# Minibinder variants against a GrpB family protein

The target is a GrpB family protein from Gammaproteobacteria.

Target sequence: MPKSPQKRFSQPESVKENRMAGRQITLEPYNPAWPAQFAEEEKRVREALGDVALAVHHIGSTSVPGLAAKPVIDMLIEVTGLAELDARNDAMRALGYTPRGEFGIPGRRYFIKGDVVRTHHLHAFVAASEHVTRHLAFRDYLRRHDVVMQEYAQVKFAAARDSGFQSDIYCELKNDFIARVERQALAQR

Starting binder sequence: MSPEDIELLELLAESETGRYLVQSIFEQGITSPVEYADDFIDATEFAETAEIARVFRRWRRRRQ

Structure prediction before any mutation:
């Protein structure tokens, strides 16, 4: 029988101490506390960024009711400008974020909170960026299409099992599903 | 920067997304490209994340 989507997958203990092996994933059933955790952090981030933050969105799997996810809150912020955001890096560091610059995606600012245990990922783009559209379309599609969301949960559990909880293999095994659903989401928005 | 780190950077540089990640590594003064790439893979990203995950997987296999 397939595992229940609500059953938690945990990182093996040894991964915490093996930096060369890469990060291990944790997969948990949907936690109804995640929206409140987003709202609490949104408040802190808005205080740190002031008028630079034009909109703050809960994105990623924790933003989709019923969807099993890594227990990391993903946030998407639309900002007035990247230079204005960069001027607030010390305020973001004061909240515990590490700025990562573009982090491989041109036009992005990325922030990571949590050293050993990640708690938040923050993606920032200038307002009206097409990356805002792609992230929100993907989230909204999963929110609207329960059958697809349930399929994604099963894909995640299979990927976690088949990857031995190794983050890079886990990500690779999910890719075809994610790419297909992203195309569907963008076509229907 | 270790020989393992240099090899990872070389593998990353084979793709457009990986080249942007290498650029970010040097612009940020990152001293551990492995940890940085691992953090990228851990992020909730779409197609770009999978491309880098394949590079990281190849890099780790070479260590075995």
């Amino acid at each position: 029988m397939p595992k229940s989507p609500q059953k938690r997958f945990s990182q093996p203990e040894s991964v915490k101490e093996n930096r060369m092996a890469g990060r291990q994933i944790t997969l948990e059933p949907y936690n109804p506390a995640w929206p409140a955790q987003f709202a609490e952090e949104e408040k802190r981030v808005r205080e740190a960024l002031g008028d630079v933050a034009l909109a703050v969105h809960h994105i990623g799997s924790t933003s989709v009711p019923g969807l099993a996810a890594k227990p990391v809150i993903d946030m998407l912020i639309e900002v007035t400008g990247l230079a204005e955001l960069d001027a607030r890096n010390d305020a973001m560091r004061a909240l515990g974020y590490t700025p990562r610059g573009e982090f491989g995606i041109p036009g992005r600012r990325y922030f990571i909170k949590g050293d050993v245990v990640r708690t938040h990922h923050l993606h920032a783009f200038v307002a009206a960026s097409e990356h805002v559209t792609r992230h929100l379309a993907f989230r909204d599609y999963l929110r609207r299409h329960d059958v697809v969301m349930q399929e994604y949960a099963q894909v995640k559990f299979a990927a976690a099992r088949d990857s031995g909880f190794q983050s890079d293999i886990y990500c690779e095994l999910k890719n075809d599903f994610i790419a297909r659903v992203e195309r569907q989401a963008l076509a229907q928005r | 920067m270790s020989p393992e780190d240099i090899e990872l950077l070389e593998l990353l540089a084979e793709s457009e997304t990986g080249r942007y990640l290498v650029q970010s590594i040097f612009e940020q003064g990152i001293t551990s490209p492995v940890e940085y790439a691992d953090d990228f893979i851990d992020a909730t990203e779409f197609a770009e994340t999978a491309e880098i995950a394949r590079v990281f997987r190849r890099w780790r296999r070479r260590r075995q």

All structures here, and every gain, loss or neutral effect, are computed estimates rather than measurements.

Candidate 1. With D39->K, the predicted interface is worse than that of the parent, here the starting design. In helix 3 of the binder, D39 forms salt bridges with target R23, R100 and R118 and rests against target I112. The lysine variant cannot be placed reliably, probably because it brings a positive charge to a cluster of arginines.

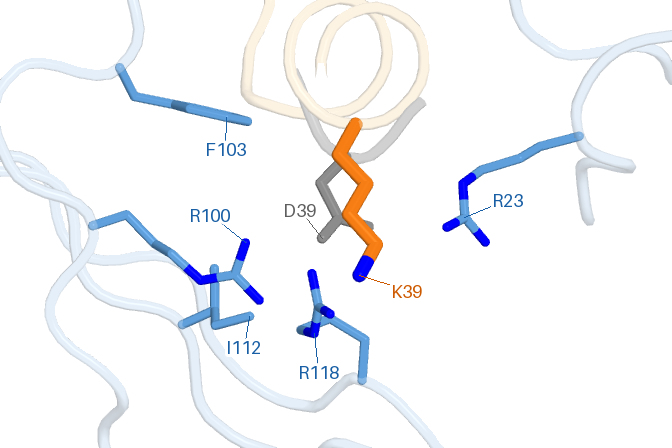
D39->K beside target R23, R100, F103, I112 and R118, with the old side chain gray, the new one orange and target residues blue. Each close-up shows one of several predicted models, with close polar atoms joined by dashes; the discussion ignores those that don't recur across predictions.

Candidate 2. The binder with R63->N is expected to bind far more avidly than the parent. R63, at the end of helix 4, only grazes target M20, and asparagine holds no lasting contact, so the local contacts do not explain the gain. Elsewhere, binder Q28 reaches target F103 and binder V34 reaches target R19, while binder E4, L21 and Y36 lose contacts. This candidate becomes the parent.

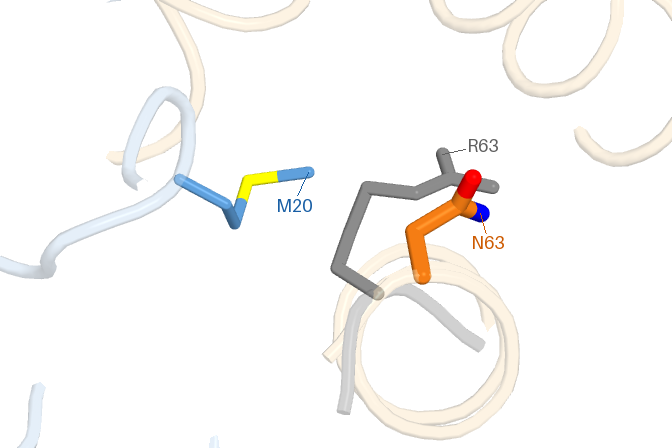
R63->N beside target M20.

Candidate 3. Relative to the parent, V34->Q is predicted to weaken the association greatly. V34 in helix 3 lies against target R19 and M20, whereas glutamine hydrogen-bonds to the backbone of target R19 and A21. Binder S24 also loses its hydrogen bond to the target F103 backbone. The new polar bonds appear to be a poor exchange for the fit of a compact nonpolar side chain.

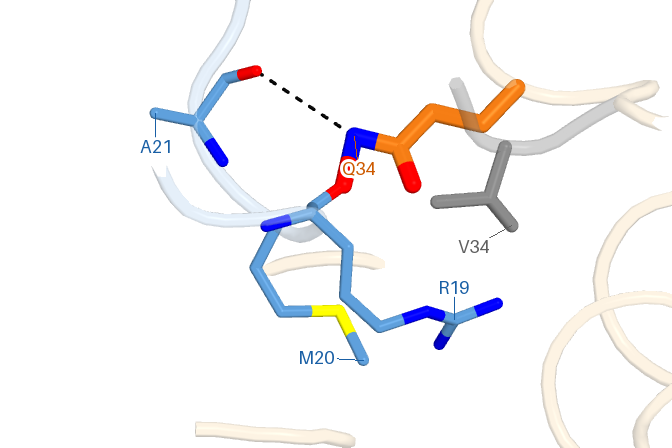
V34->Q with target R19, M20 and A21.

Candidate 4. For V34->I, the modelled interface is far worse than the parent's. Isoleucine is only one carbon larger, yet it fails to keep valine's contacts with target R19 and M20. The binder shifts, and its E45 parts from target I105 and H131. Taken with the glutamine result, this suggests that size and shape matter at position 34, and hydrophobicity alone is not enough.

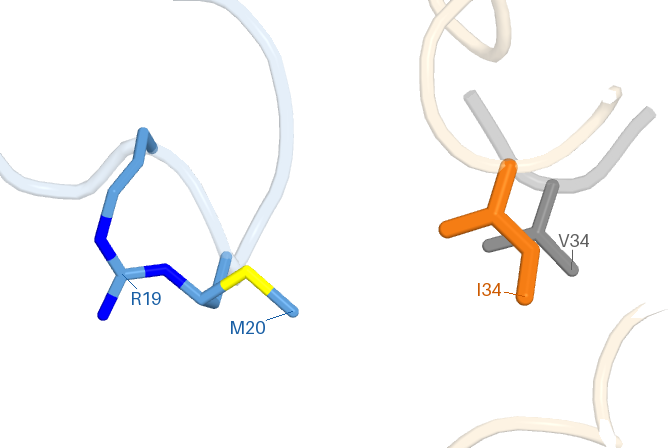
V34->I with target R19 and M20.

Candidate 5. A binder carrying L21->V and E45->D is expected to bind much less avidly than the parent. L21 in helix 2 sits against target G104, which valine hardly reaches. E45, in the loop between helices 3 and 4, makes a salt bridge with target R108, hydrogen-bonds to target H131 and H135 and touches target I105. Aspartate merely brushes target I178. Both shorter side chains lose contact, so the decline cannot be assigned to either alone.

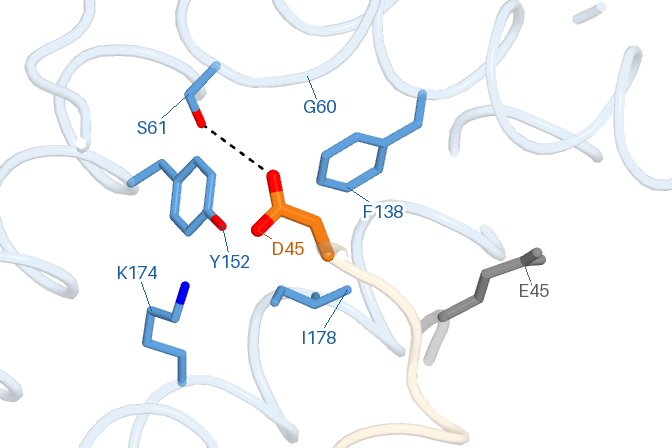
E45->D, with the old binder laid onto the new pose, among target G60, S61, F138, Y152, K174 and I178.

Candidate 6. Compared with the parent, E45->K sharply weakens the predicted association. The mutation removes the carboxylate that pairs with target R108 and bonds to target H131 and H135, and no dependable binding pose emerges. Repulsion between lysine and the nearby target arginine is a plausible cause.

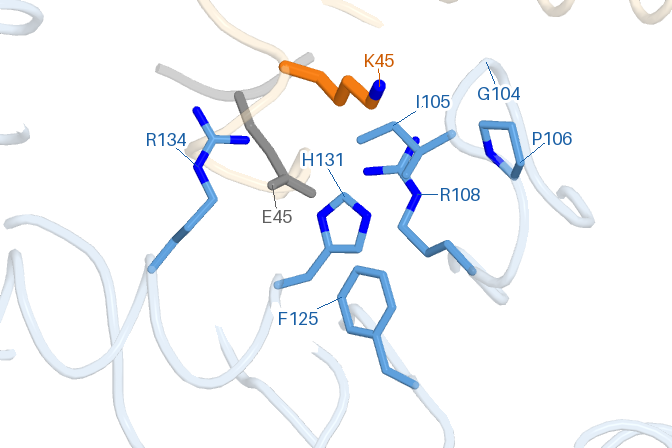
E45->K, laid onto the parent's pose, with target G104, I105, P106, R108, F125, H131 and R134.

Candidate 7. The computed interface for T49->I is much worse than that of the parent. T49, early in helix 4, rests on target C171. With isoleucine the binder has no well-defined placement, so there are no new contacts to interpret. One possibility is that the larger side chain does not fit where this helix meets the target.

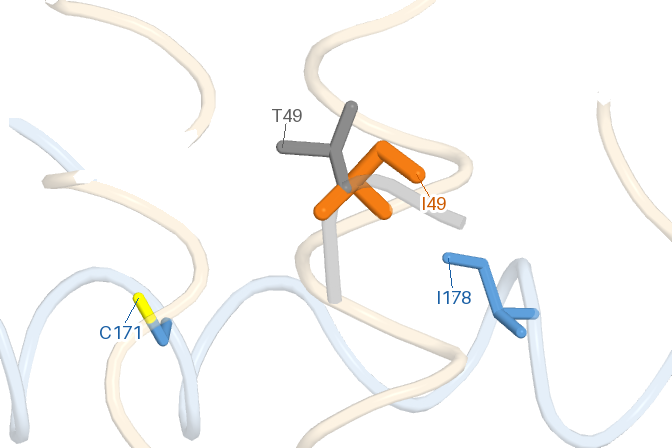
T49->I near target C171 and I178.

Candidate 8. With Q28->Y and E48->T, the binder is predicted to bind less avidly than the parent. Q28 in helix 2 hydrogen-bonds to the target R100 backbone and lies against target R100 and F103. Tyrosine stays on R100, but bonds to the target G101 backbone and leaves F103. In helix 4, threonine gives up the salt bridge from E48 to target R134 and finds no steady partner. The lost charge pair may contribute, although the two mutations are not tested separately.

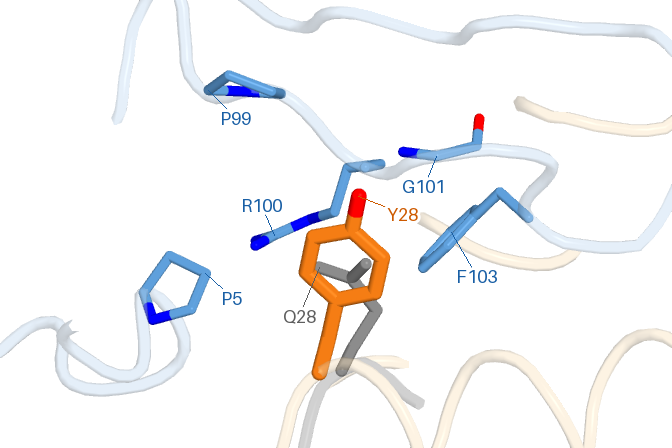
Q28->Y with target P5, P99, R100, G101 and F103.

Candidate 9. L8->F is predicted to weaken the association greatly relative to the parent. Neither side chain at this helix 1 position keeps a contact with the target. Other contacts rearrange: binder E4 gains a salt bridge to target K16, while binder Q28 leaves target F103 and binder D38 leaves target G22. The ring might disturb the packing of the binder's own helices, but the contacts give no direct explanation.

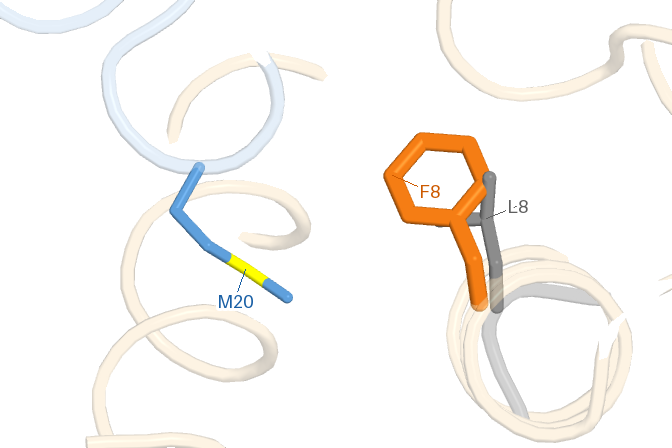
L8->F shown with target M20.

Candidate 10. For Y20->H together with T49->G, the predicted interface is better than the parent's. Histidine in helix 2 covers target G104 and P106 as tyrosine does, while glycine keeps only a trace of threonine's contact with target C171. The binder changes position, bringing its L21 onto target F103 and its E4 onto target M20. Less bulk at position 49 may allow this movement, which would fit the isoleucine result, but neither mutation is isolated. Both are carried forward in the new parent.

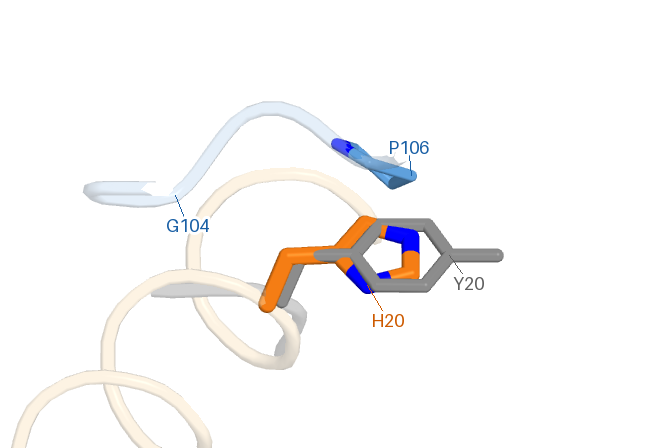
Y20->H beside target G104 and P106.

Candidate 11. Relative to this parent, Y36->A strengthens the modelled association. Y36 in helix 3 lies against target R100 and F103, and alanine retains only F103. However, the binder's loop residue I30 now meets both of those target residues, and binder D39 also reaches F103. Removing the ring seems to let its neighbors close in on this patch. The mutation is kept, and this candidate becomes the parent.

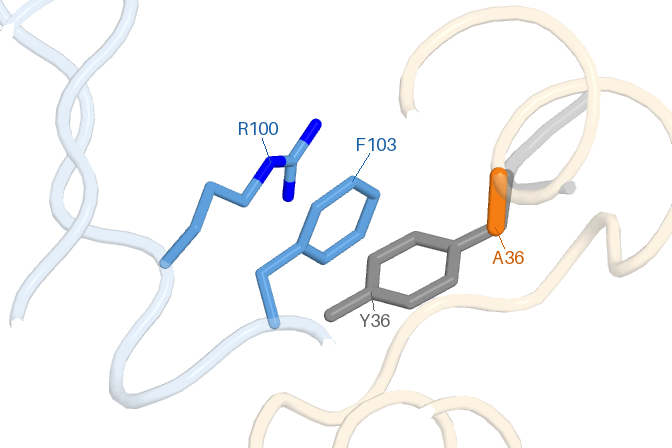
Y36->A beside target R100 and F103.

Candidate 12. The binder with H20->Y and W59->V is expected to bind about as avidly as the parent. Either ring at position 20 covers target G104 and P106, and valine in helix 4 still touches target M20, now joined by binder V34 and F56. Binder D5 loses its salt bridge to target R19. Unless the two effects cancel, neither histidine nor the large tryptophan seems essential. The parent is retained.

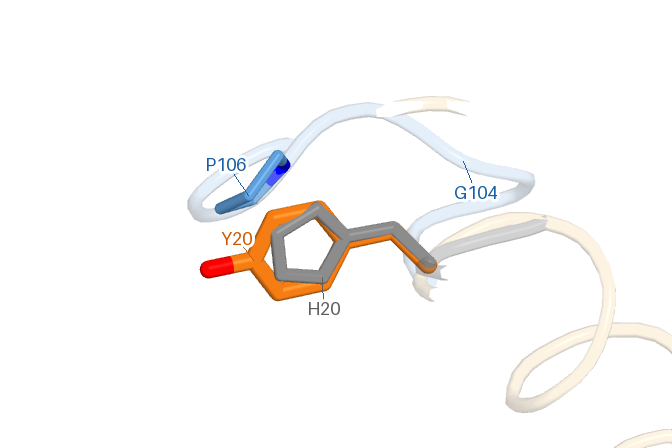
H20->Y beside target G104 and P106.

Candidate 13. With E45->D alone, the computed interface is about equal to that of the parent. In the parent's current pose, E45 hydrogen-bonds to target S61 and Y152 and touches target F138. Aspartate instead forms a salt bridge with target K174, which may compensate. This points toward L21->V as the costly part of candidate 5, but only tentatively, since the parent and its pose have changed. Glutamate stays.

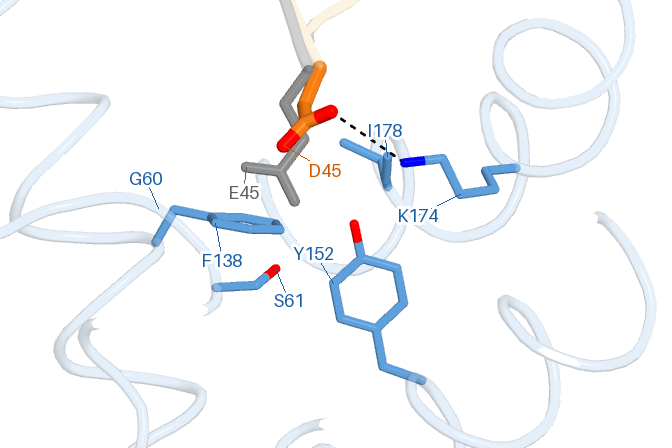
E45->D among target G60, S61, F138, Y152, K174 and I178.

Candidate 14. A binder with R57->A is predicted to bind roughly as avidly as the parent. R57 in helix 4 runs along target D168, I169 and E172 and makes a salt bridge with E172. Alanine has only a hydrogen bond from its backbone to target D168. The charge pair apparently adds little, as is common for salt bridges that compete with water. The mutation is not carried forward.

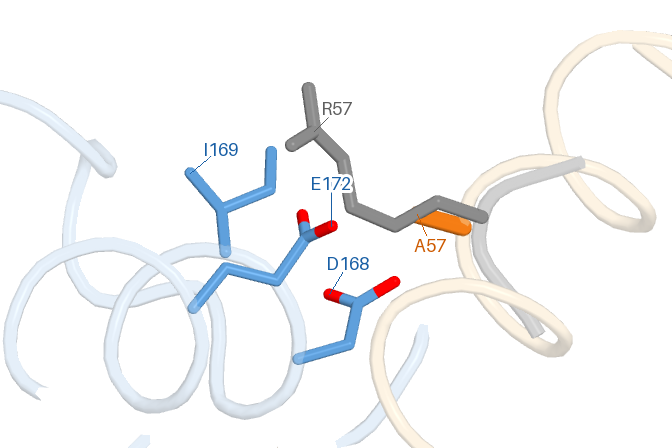
R57->A with target D168, I169 and E172.

Candidate 15. Together, A43->G and A47->Q leave the predicted association essentially unaltered. A43 in helix 3 sits against target Y110 and H121, which glycine only skims, while binder D42 gains a hydrogen bond to H121 that may offset the loss. At position 47 in helix 4, alanine and glutamine both make only glancing contact with target R134 and N175. The parent is unchanged.

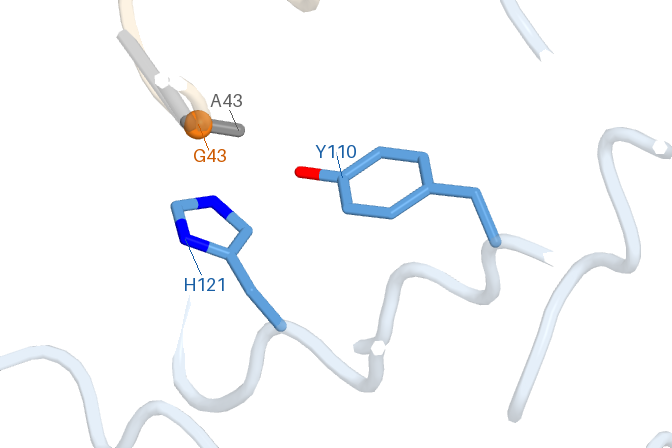
A43->G beside target Y110 and H121.

Candidate 16. The modelled interface for A53->R is far worse than the parent's. A53 in helix 4 fits against target D168 and C171. Arginine keeps C171 and hydrogen-bonds to target N175, but leaves D168. Binder A50 and R54 also separate from target N175 and E172, respectively, and the backbone of binder D42 loses its bond to target K70. The long side chain probably props apart two closely fitting helices.

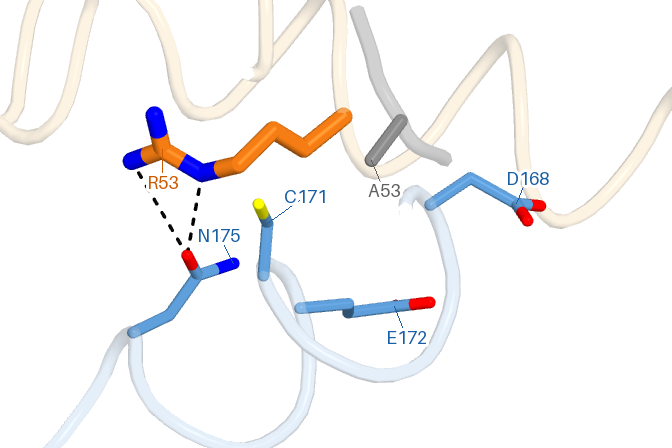
A53->R with target D168, C171, E172 and N175.

Candidate 17. The binder with I41->S is expected to bind less avidly than the parent. From helix 3, I41 presses against target D168 and C171, which serine scarcely reaches. A small polar side chain likely leaves this space underfilled, and a new salt bridge between binder D38 and target R23 does not appear to make up for it.

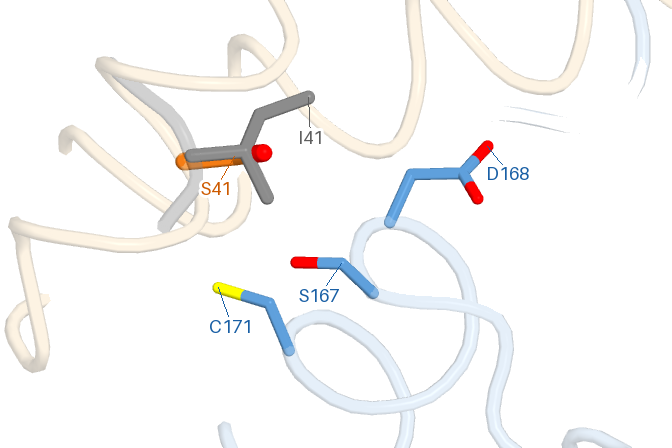
I41->S with target S167, D168 and C171.

Candidate 18. Relative to the parent, I52->V makes no appreciable difference to the predicted association. Neither residue at this helix 4 position has a persistent target contact, and valine preserves the branched, nonpolar character of isoleucine. The parent is retained.

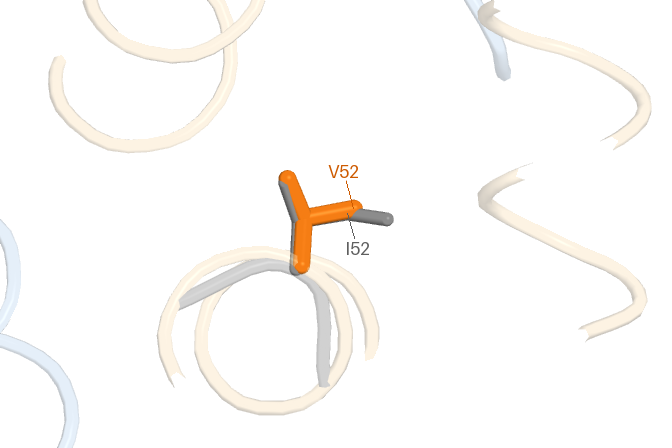
I52->V, with no target residue close enough to be drawn.

The best design overall is candidate 11, which carries Y20->H, Y36->A, T49->G and R63->N. It is predicted to bind far better than the starting design, and its interface is modelled with confidence.

Final sequence: MSPEDIELLELLAESETGRHLVQSIFEQGITSPVEAADDFIDATEFAEGAEIARVFRRWRRRNQ

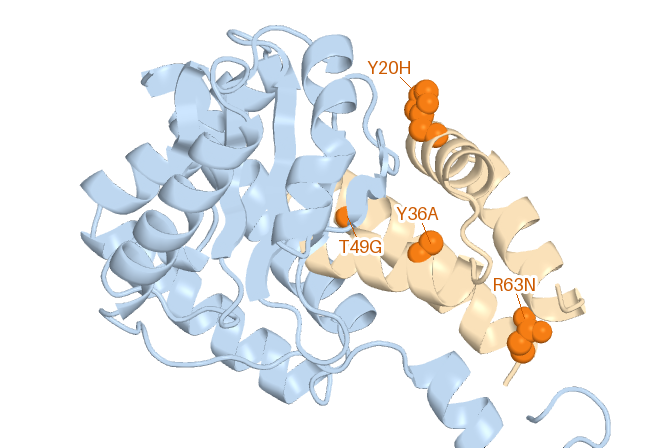
The final complex, with the target pale blue, the binder pale orange and side chains that differ from the start as orange spheres.

The predictions favor acidic binder residues facing the target's basic and polar groups. Binder D39 pairs with target R23 and R118, binder D42 with target R23 and K70, and binder E48 with target R134. Position 45 accepts either acid in the final design. Nonpolar contacts accompany these charges: binder L21, I30 and F40 gather around target F103, and binder I41 fills the space at target D168 and C171. Binder F46 lies among target R134, H135, F138, I178 and E182, and binder S24 bonds to the backbone of target F103 and G104. The roles of S24, I30, F40, D42 and F46 rest on modelled contacts alone.

Small side chains are favored where the surfaces seem to meet closely: alanine at binder positions 36 and 53, and possibly glycine at 49. Valine is the best residue tried at 34, and asparagine is preferred to arginine at 63 for unclear reasons. Positions 52 and 57 tolerate the smaller residues tried. The changes to avoid are lysine at 39 or 45, added bulk at 8, 34, 49 or 53, and a small polar residue at 41.